Sequence edits at the interface between an antibody Fv and a bacterial DUF3568 family protein

The target was a DUF3568 family protein from Bacteria, and the binder was an antibody Fv made of a heavy chain (VH) and a light chain (VL). The chosen site posed a mixed chemical problem. Acidic, basic and histidine side chains sat in its loops, while small alanines and bulky leucines formed greasy patches close by. A binder therefore had to answer charge with charge in some places and bury oily surface in others, without setting like charges against each other. All structures and outcomes described here were computed; nothing was tested at the bench.

Target sequence: MIVATLFGCVPTRYPSYGWHGQEPILAIYQGKTLHSELPEHIAPGSVRAAAERVLRSRGYTITTSEATEDRTRVVARPPDARLFKRVIVGSSLSRGGTRVGVTIEPGGNETTARDMLESILTLLGH
Starting binder, VH then VL: VH: EVQLQQSGPELVKPGASVKMSCKASGYTFTSRLMHWVKQKPGQGLEWIGYINPYTGRTKYNEKFKGKATLTSDKSSSTAYMELSSLTSEDSAVYYCARNNPFAYWGQGTLVTVSA VL: DIVMTQSPATLSVTPGDRVSLSCRASQSMFLLPHWYRQKSHESPRLLIKYGTDLASGIPSRFSGSGSGSDFTLSINSVEPEDVGVYYCQNDVTNPPTFGSGTKLEIK

In silico complex, binder last:
């Protein structure tokens, strides 16, 4: 697998941690949001369901869980509010597949966002 | 409103091919995968594969590789499935279905393979 | 592939009965399956998504539950229009797989 490491203000990208099947899933951290294009068979509703399960299993309080056919949004507060205020997991259907975004507010936290995405992917069989 | 209108029933002989259609309306055709599902009379549902109408990419259940070919036409918002080298085992109703979970199904195309 | 095994194959009931239909996955699943009903000569209709969420327009007498590898669709008071074959579906893995089906009949 090719891993590109970028420095400075450019987006950081590398394969998701762990090999979850046939191909790694690339995620790019930019603008305090971790972005990824998912395998096309994964629907936004599946991402929402997986995100809810991960968040609940970690003791998060889900404050918003919205879904349309084209988009989903899950917002949750961590069990220890001193760590950060909330996590936002959004997904949307676009031409060519499903996009997911994980945002930690305030200030962003790439490590936490990647850990969250990895757990979501694990539930989706990746 | 979302609708999937499938082509009519086909009566065909063994060894022939058949091509059926699934015309989509009520949504942006290229925004969603189109799936195909087989149901033999009195039996359960079997996933055949999907096509991504935006890219033309397909994915097949291994059991249907070489049997089914999925294509689509963006300009007519229509997905197609061709079945080749027909045998009596191919006699079934074939559905197109959109979305995950499958909330929208076509009405089915009956294929009868008869000597 | 995950095999979805449904039981019983056929269930004969009286209107008003509470019934439960079983679906078992060949390995543990953290995301719950979808459920469909297919009436005679019709396309399948989505009833329950992600194990517990009612699909649009589905009456509240339907509910779903389960965890791990064991999942249940319940109808708390069967009505005559509920006759049909019920399928569970795993769409988390590739390929998606359907259960063998449970036929619900009225006595």
């Amino acid at each position: 697998m090719i891993v590109a490491t970028l420095f400075g203000c450019v987006p950081t990208r590398y394969p998701s941690y762990g090999w979850h099947g046939q191909e790694p899933i690339l995620a790019i951290y930019q603008g305090k949001t971790l972005h990824s294009e998912l395998p096309e068979h994964i629907a936004p509703g599946s991402v929402r369901a997986a995100a809810e399960r991960v968040l609940r299993s970690r003791g998060y309080t889900i404050t918003t869980s919205e879904a349309t056919e084209d988009r989903t949004r899950v917002v949750a507060r961590p069990p220890d509010a001193r760590l950060f205020k909330r996590v936002i997991v959004g997904s949307s259907l676009s031409r060519g597949g499903t996009r997911v975004g994980v945002t930690i507010e305030p200030g962003g936290n790439e490590t936490t966002a990647r850990d969250m995405l990895e757990s979501i992917l694990t539930l989706l069989g990746h | 409103e979302v609708q999937l209108q499938q082509s009519g029933p086909e009566l065909v002989k063994p060894g022939a091919s058949v091509k059926m259609s699934c015309k989509a309306s009520g949504y942006t055709f290229t925004s969603r995968l189109m799936h195909w599902v087989k149901q033999k009379p009195g039996q359960g549902l079997e996933w055949i594969g999907y096509i991504n109408p935006y890219t033309g990419r397909t994915k097949y259940n291994e059991k249907f590789k070489g049997k089914a070919t999925l294509t689509s036409d963006k300009s007519s918002s229509t997905a197609y499935m061709e079945l080749s080298s027909l045998t009596s085992e191919d006699s079934a109703v074939y559905y197109c279905a959109r979305n995950n979970p499958f909330a929208y199904w076509g009405q089915g195309t009956l294929v009868t393979v008869s000597a | 592939d995950i095999v979805m095994t449904q039981s019983p194959a056929t269930l004969s009931v009286t209107p008003g009965d509470r019934v439960s239909l079983s679906c078992r996955a060949s390995q543990s699943m953290f995301l719950l399956p979808h459920w469909y009903r297919q009436k005679s000569h019709e396309s399948p209709r989505l009833l329950i998504k992600y194990g517990t969420d009612l699909a649009s327009g589905i009456p509240s007498r339907f509910s779903g539950s389960g965890s791990g590898s064991d999942f249940t669709l319940s109808i708390n008071s069967v009505e005559p229009e509920d006759v049909g074959v019920y399928y569970c579906q795993n769409d988390v893995t590739n390929p998606p797989t359907f259960g063998s089906g449970t036929k619900l009949e009225i006595k």

Residues are numbered sequentially along each chain, not by an antibody numbering scheme. Binder residues are labelled VH or VL, and all others are labelled as the target's. In the starting model, VH covered the acidic side of the site: VH R32 paired with target E69 and D70, VH R57 with target E40, and VH R98 with target E69. VL covered the greasier side, where VL F30 and VL L31 lay against target alanines and leucines, and VL D53 paired with target R48. Each variant below was compared with the parent sequence, meaning the best design up to that point.

The first variant carried VL N94S, in CDR-L3. The edit was predicted to be harmless, and the parent sequence was kept. VL N94 had only grazed target H41, and the shorter S94 made no lasting contact. The model also lost the salt bridge from VL D53 to target R48, while VH R32 gained a hydrogen bond to the backbone of target E69. The likely reason for the small effect is that this asparagine had little contact to lose.

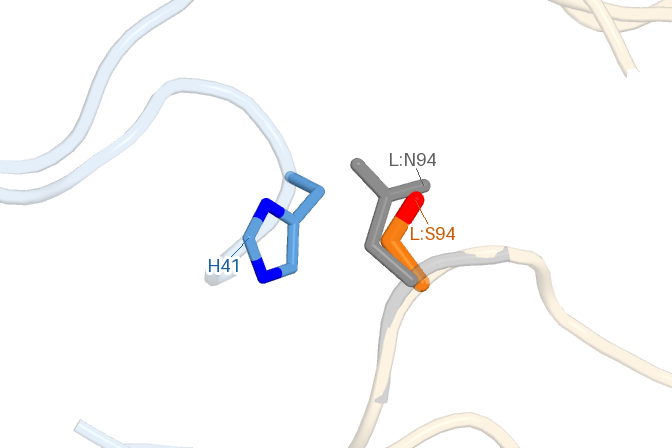
Close-up of VL N94S near target H41, with the old side chain in gray, the new one in orange and the target in blue. Only one of the repeated predictions is pictured each time, with dashes for its possible hydrogen bonds; the text follows the consensus of the predictions, so the two can differ.

In the next variant, VH Y54D replaced an aromatic residue of CDR-H2 with an acidic one. It scored level with the parent sequence and was not carried forward. VH Y54 had stacked against target R95, whereas D54 only brushed it. The attraction between a negative aspartate and a positive arginine may have offset the lost aromatic contact.

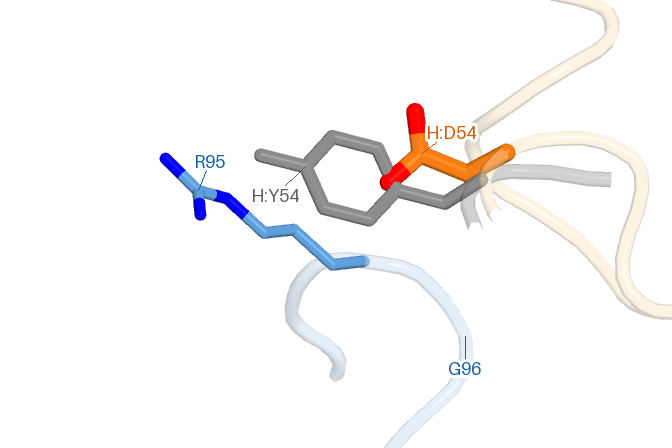
Close-up of VH Y54D with target R95 and G96.

VH R98K, in CDR-H3, exchanged one positively charged side chain for another. Predicted affinity was lower, so the parent sequence stood. VH R98 had formed a salt bridge with target E69; with lysine, the model did not settle on a placement reliable enough to read. Arginine can make more hydrogen bonds than lysine while carrying the same charge, which might explain the preference.

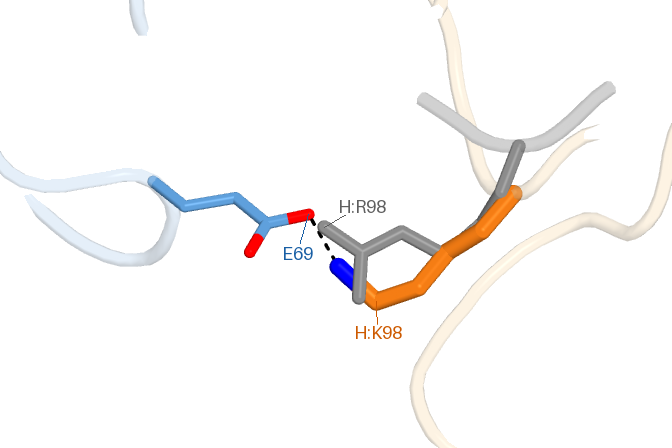
Close-up of VH R98K with target E69.

VH T30Y placed a large aromatic residue in CDR-H1. The modelled interface neither improved nor deteriorated appreciably, and the edit was left out of the parent sequence. VH T30 had made only slight contact with target R95, and Y30 held no stable contact at all. The added ring apparently found no surface to rest on, so its size brought no predicted gain.

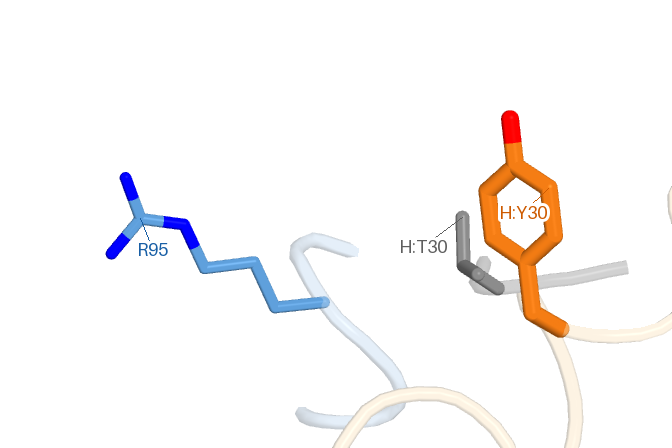
Close-up of VH T30Y with target R95.

VH T55S, a conservative trim in CDR-H2, performed on a par with the parent sequence in silico and was not adopted. Neither threonine nor serine touched the target steadily, which fits the flat result. The salt bridge between VL D53 and target R48 again disappeared from the model, and again no clear penalty came with it.

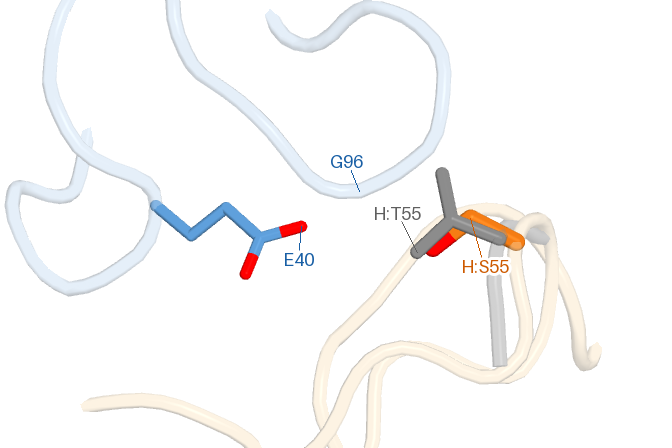
Close-up of VH T55S with target E40 and G96.

The following variant combined four VH edits: S31L and R32K in CDR-H1, with Y50H and R57N in CDR-H2. Together they were predicted to be strongly harmful, and none was retained. In the parent sequence, VH S31 lightly touched target L93, VH R32 paired with target E69 and D70 and lay on L93, VH Y50 covered target E40 and H41, and VH R57 paired with target E40. None of the four replacements was placed reliably. R57N removed a positive charge facing an acidic residue, which probably contributed, but the grouped test could not divide the blame.

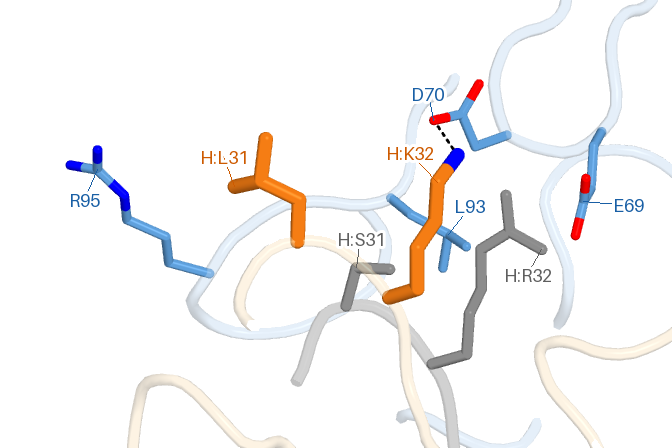
Close-up of VH R32K and VH S31L with target E69, D70, L93 and R95.

Another four-edit variant joined VH Y50R in CDR-H2 and VH N100F in CDR-H3 to VL L31F and VL L32V in CDR-L1. It outperformed the parent sequence in silico by a plain margin, and all four edits were carried forward. VH Y50 had rested on target E40 and H41; R50 kept only H41. VH N100 gave up a hydrogen bond to the backbone of target H41, and F100 skimmed H41 and A43 instead. VL L31 had packed against target A49, A50 and L124, yet F31 held nothing steadily, while VL V32 touched A49 lightly where L32 had touched R53. Elsewhere, VH L33 reached target G96 and VL N94 gained a hydrogen bond to H41, but VL Y50 lost its hydrogen bond to the backbone of S46 and its packing on A49. This ledger of gains and losses does not clearly explain the improvement, and no single edit can be credited with it.

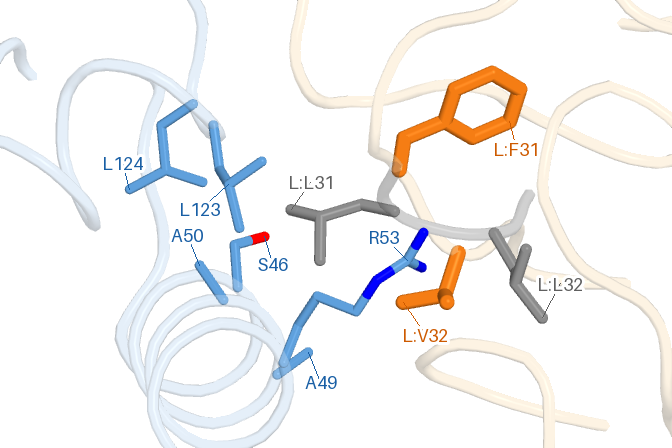
Close-up of VL L31F and VL L32V with target S46, A49, A50, R53, L123 and L124.

VH R32Y then changed a charged residue of CDR-H1 to an aromatic one. The variant scored far above the parent sequence, and Y32 was carried forward. R32 had formed salt bridges with target E69 and D70 while also lying on L93; Y32 gave up both charged pairings and kept the packing on L93. An aromatic ring may simply suit this oily leucine better than a charged chain does. Target E69 was also not left alone, since VH R98 and VH Y104 both still engaged it.

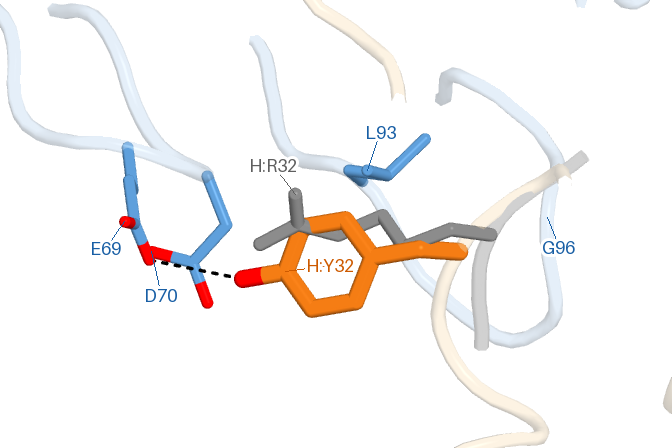
Close-up of VH R32Y with target E69, D70, L93 and G96.

VL F30N, in CDR-L1, put a small polar side chain in place of an aromatic one. The modelled interface deteriorated badly, and the parent sequence kept its phenylalanine. F30 had spread over target A49, A50, R53, L123 and L124, whereas N30 reached only L123. VL N94 also lost its hydrogen bond to, and its packing on, target H41. The probable cause is that asparagine is too small and too polar to cover this greasy patch.

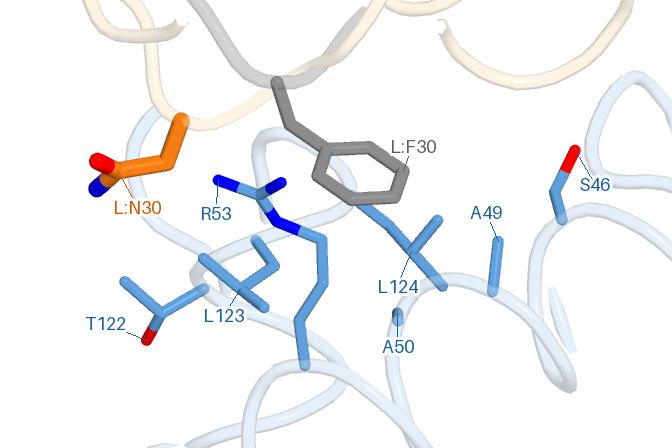
Close-up of VL F30N with target S46, A49, A50, R53, T122, L123 and L124.

A further group brought together VH N52K and VH R57S in CDR-H2, VH Y104L in CDR-H3 and VL T93V in CDR-L3. Predicted affinity was much lower, and all four were dropped. In the parent sequence, VH N52 hydrogen-bonded to target E40 and to the backbone of R95, VH R57 formed a salt bridge with E40, VH Y104 hydrogen-bonded to E69, and VL T93 scarcely met H41. The replacements had no dependable positions in the model. Losing polar partners for two acidic target residues at once is a reasonable suspect, though the edits were never separated.

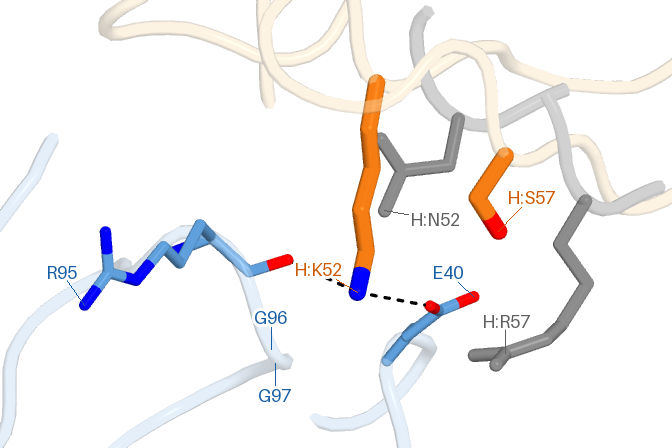
Close-up of VH N52K and VH R57S with target E40, R95, G96 and G97.

VH N99D changed a neutral residue of CDR-H3 to an acidic one of similar size. It scored far below the parent sequence and was rejected. Neither N99 nor D99 held a steady contact with the target, so the direct contacts do not explain the fall. The whole pose shifted, however, and VH N52 lost its hydrogen bond to target E40. The harm may thus have been indirect, with the new negative charge unsettling the fit.

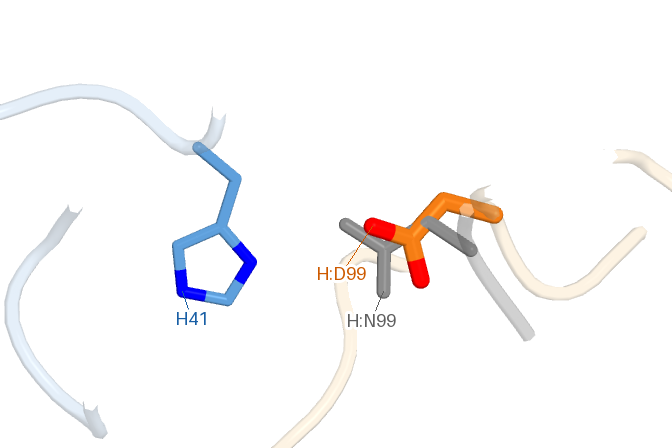
Close-up of VH N99D with target H41.

VL D91N, in CDR-L3, was the reverse kind of change, neutralising an acid while barely altering its size. It too was predicted to be very harmful, and D91 stayed. The aspartate had made only light contact with target H41 and S46, and the asparagine could not be placed with confidence. Because size hardly changed, the missing negative charge is the likeliest culprit, although the contacts do not show what that charge was doing.

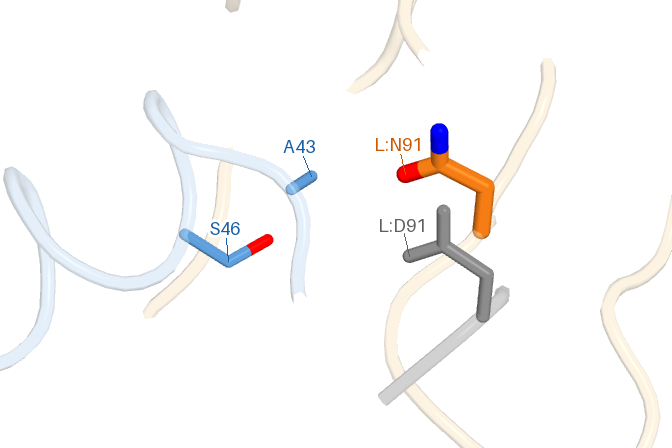
Close-up of VL D91N with target A43 and S46.

VH Y54L returned to the CDR-H2 position where aspartate had made no real difference in the original background. Leucine greatly underperformed the parent sequence in silico and was discarded. In this parent, VH Y54 both stacked on target R95 and hydrogen-bonded to it; L54 had no trustworthy placement. Leucine can neither hydrogen-bond through its side chain nor offer a charge to the arginine, which may be why it fared worse than aspartate had, though the two were tried in different backgrounds.

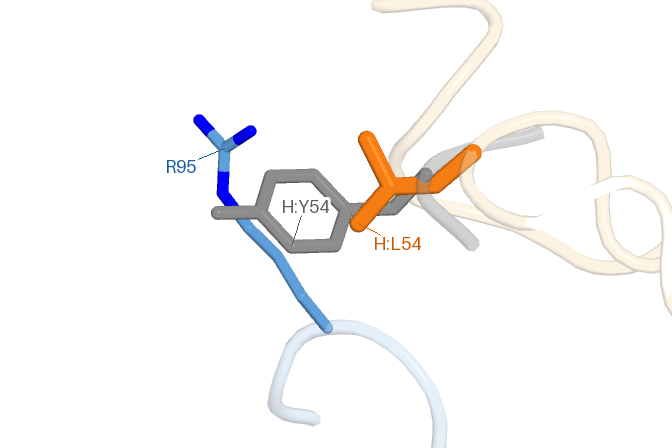
Close-up of VH Y54L with target R95.

VL T52E introduced an acidic residue into CDR-L2. The variant was predicted to be harmful, though less drastically than several others, and the parent sequence was unchanged. Neither T52 nor E52 made a steady contact with the target, so the contacts leave this result unexplained.

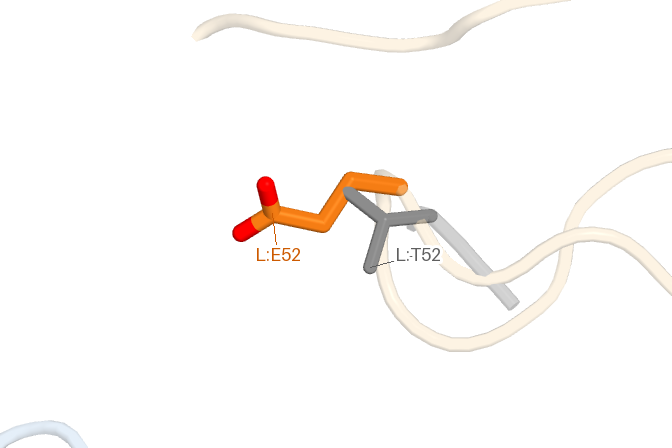
Close-up of VL T52E, with no target residue close enough to be drawn.

The best design overall was the one reached with VH R32Y. It differed from the starting binder by VH R32Y, VH Y50R, VH N100F, VL L31F and VL L32V, and was ranked far above it by prediction. Its modelled interface carried moderate confidence.

Final binder, VH then VL: VH: EVQLQQSGPELVKPGASVKMSCKASGYTFTSYLMHWVKQKPGQGLEWIGRINPYTGRTKYNEKFKGKATLTSDKSSSTAYMELSSLTSEDSAVYYCARNFPFAYWGQGTLVTVSA VL: DIVMTQSPATLSVTPGDRVSLSCRASQSMFFVPHWYRQKSHESPRLLIKYGTDLASGIPSRFSGSGSGSDFTLSINSVEPEDVGVYYCQNDVTNPPTFGSGTKLEIK

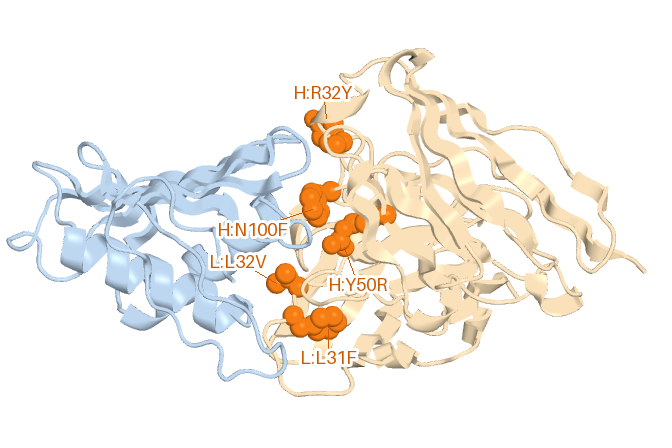
The whole final complex, with the target in pale blue, the binder in pale orange, and the side chains that differ from the start as orange spheres.

Taken together, the predictions favored a binder that divided the work between its chains. On VH, position 32 favored an aromatic side chain against target L93 over an arginine reaching for the acids. Position 98 favored arginine, not merely any positive charge, opposite target E69. Position 54 favored a side chain able to engage target R95 through polarity or charge: tyrosine served, aspartate was tolerated in the starting background, and leucine was strongly disfavored. VH N52 and R57 at target E40, and VH Y104 at E69, looked worth keeping, but they were replaced only in groups, so their separate importance remains uncertain. The same doubt covers R50 and F100 on VH and F31 and V32 on VL, which were favored only as a set.

On VL, position 30 called for a large aromatic group over target A49, A50, L123 and L124, and a small polar replacement was heavily penalised. VL D91 favored its negative charge despite its slight contact. VL D53 could lose its modelled salt bridge to target R48 without an evident predicted cost. The edits to avoid, according to these predictions, were new acidic residues at VH 99 and VL 52, even though neither position touched the target. Contact alone was therefore an incomplete guide, and a quiet position was not necessarily a free one.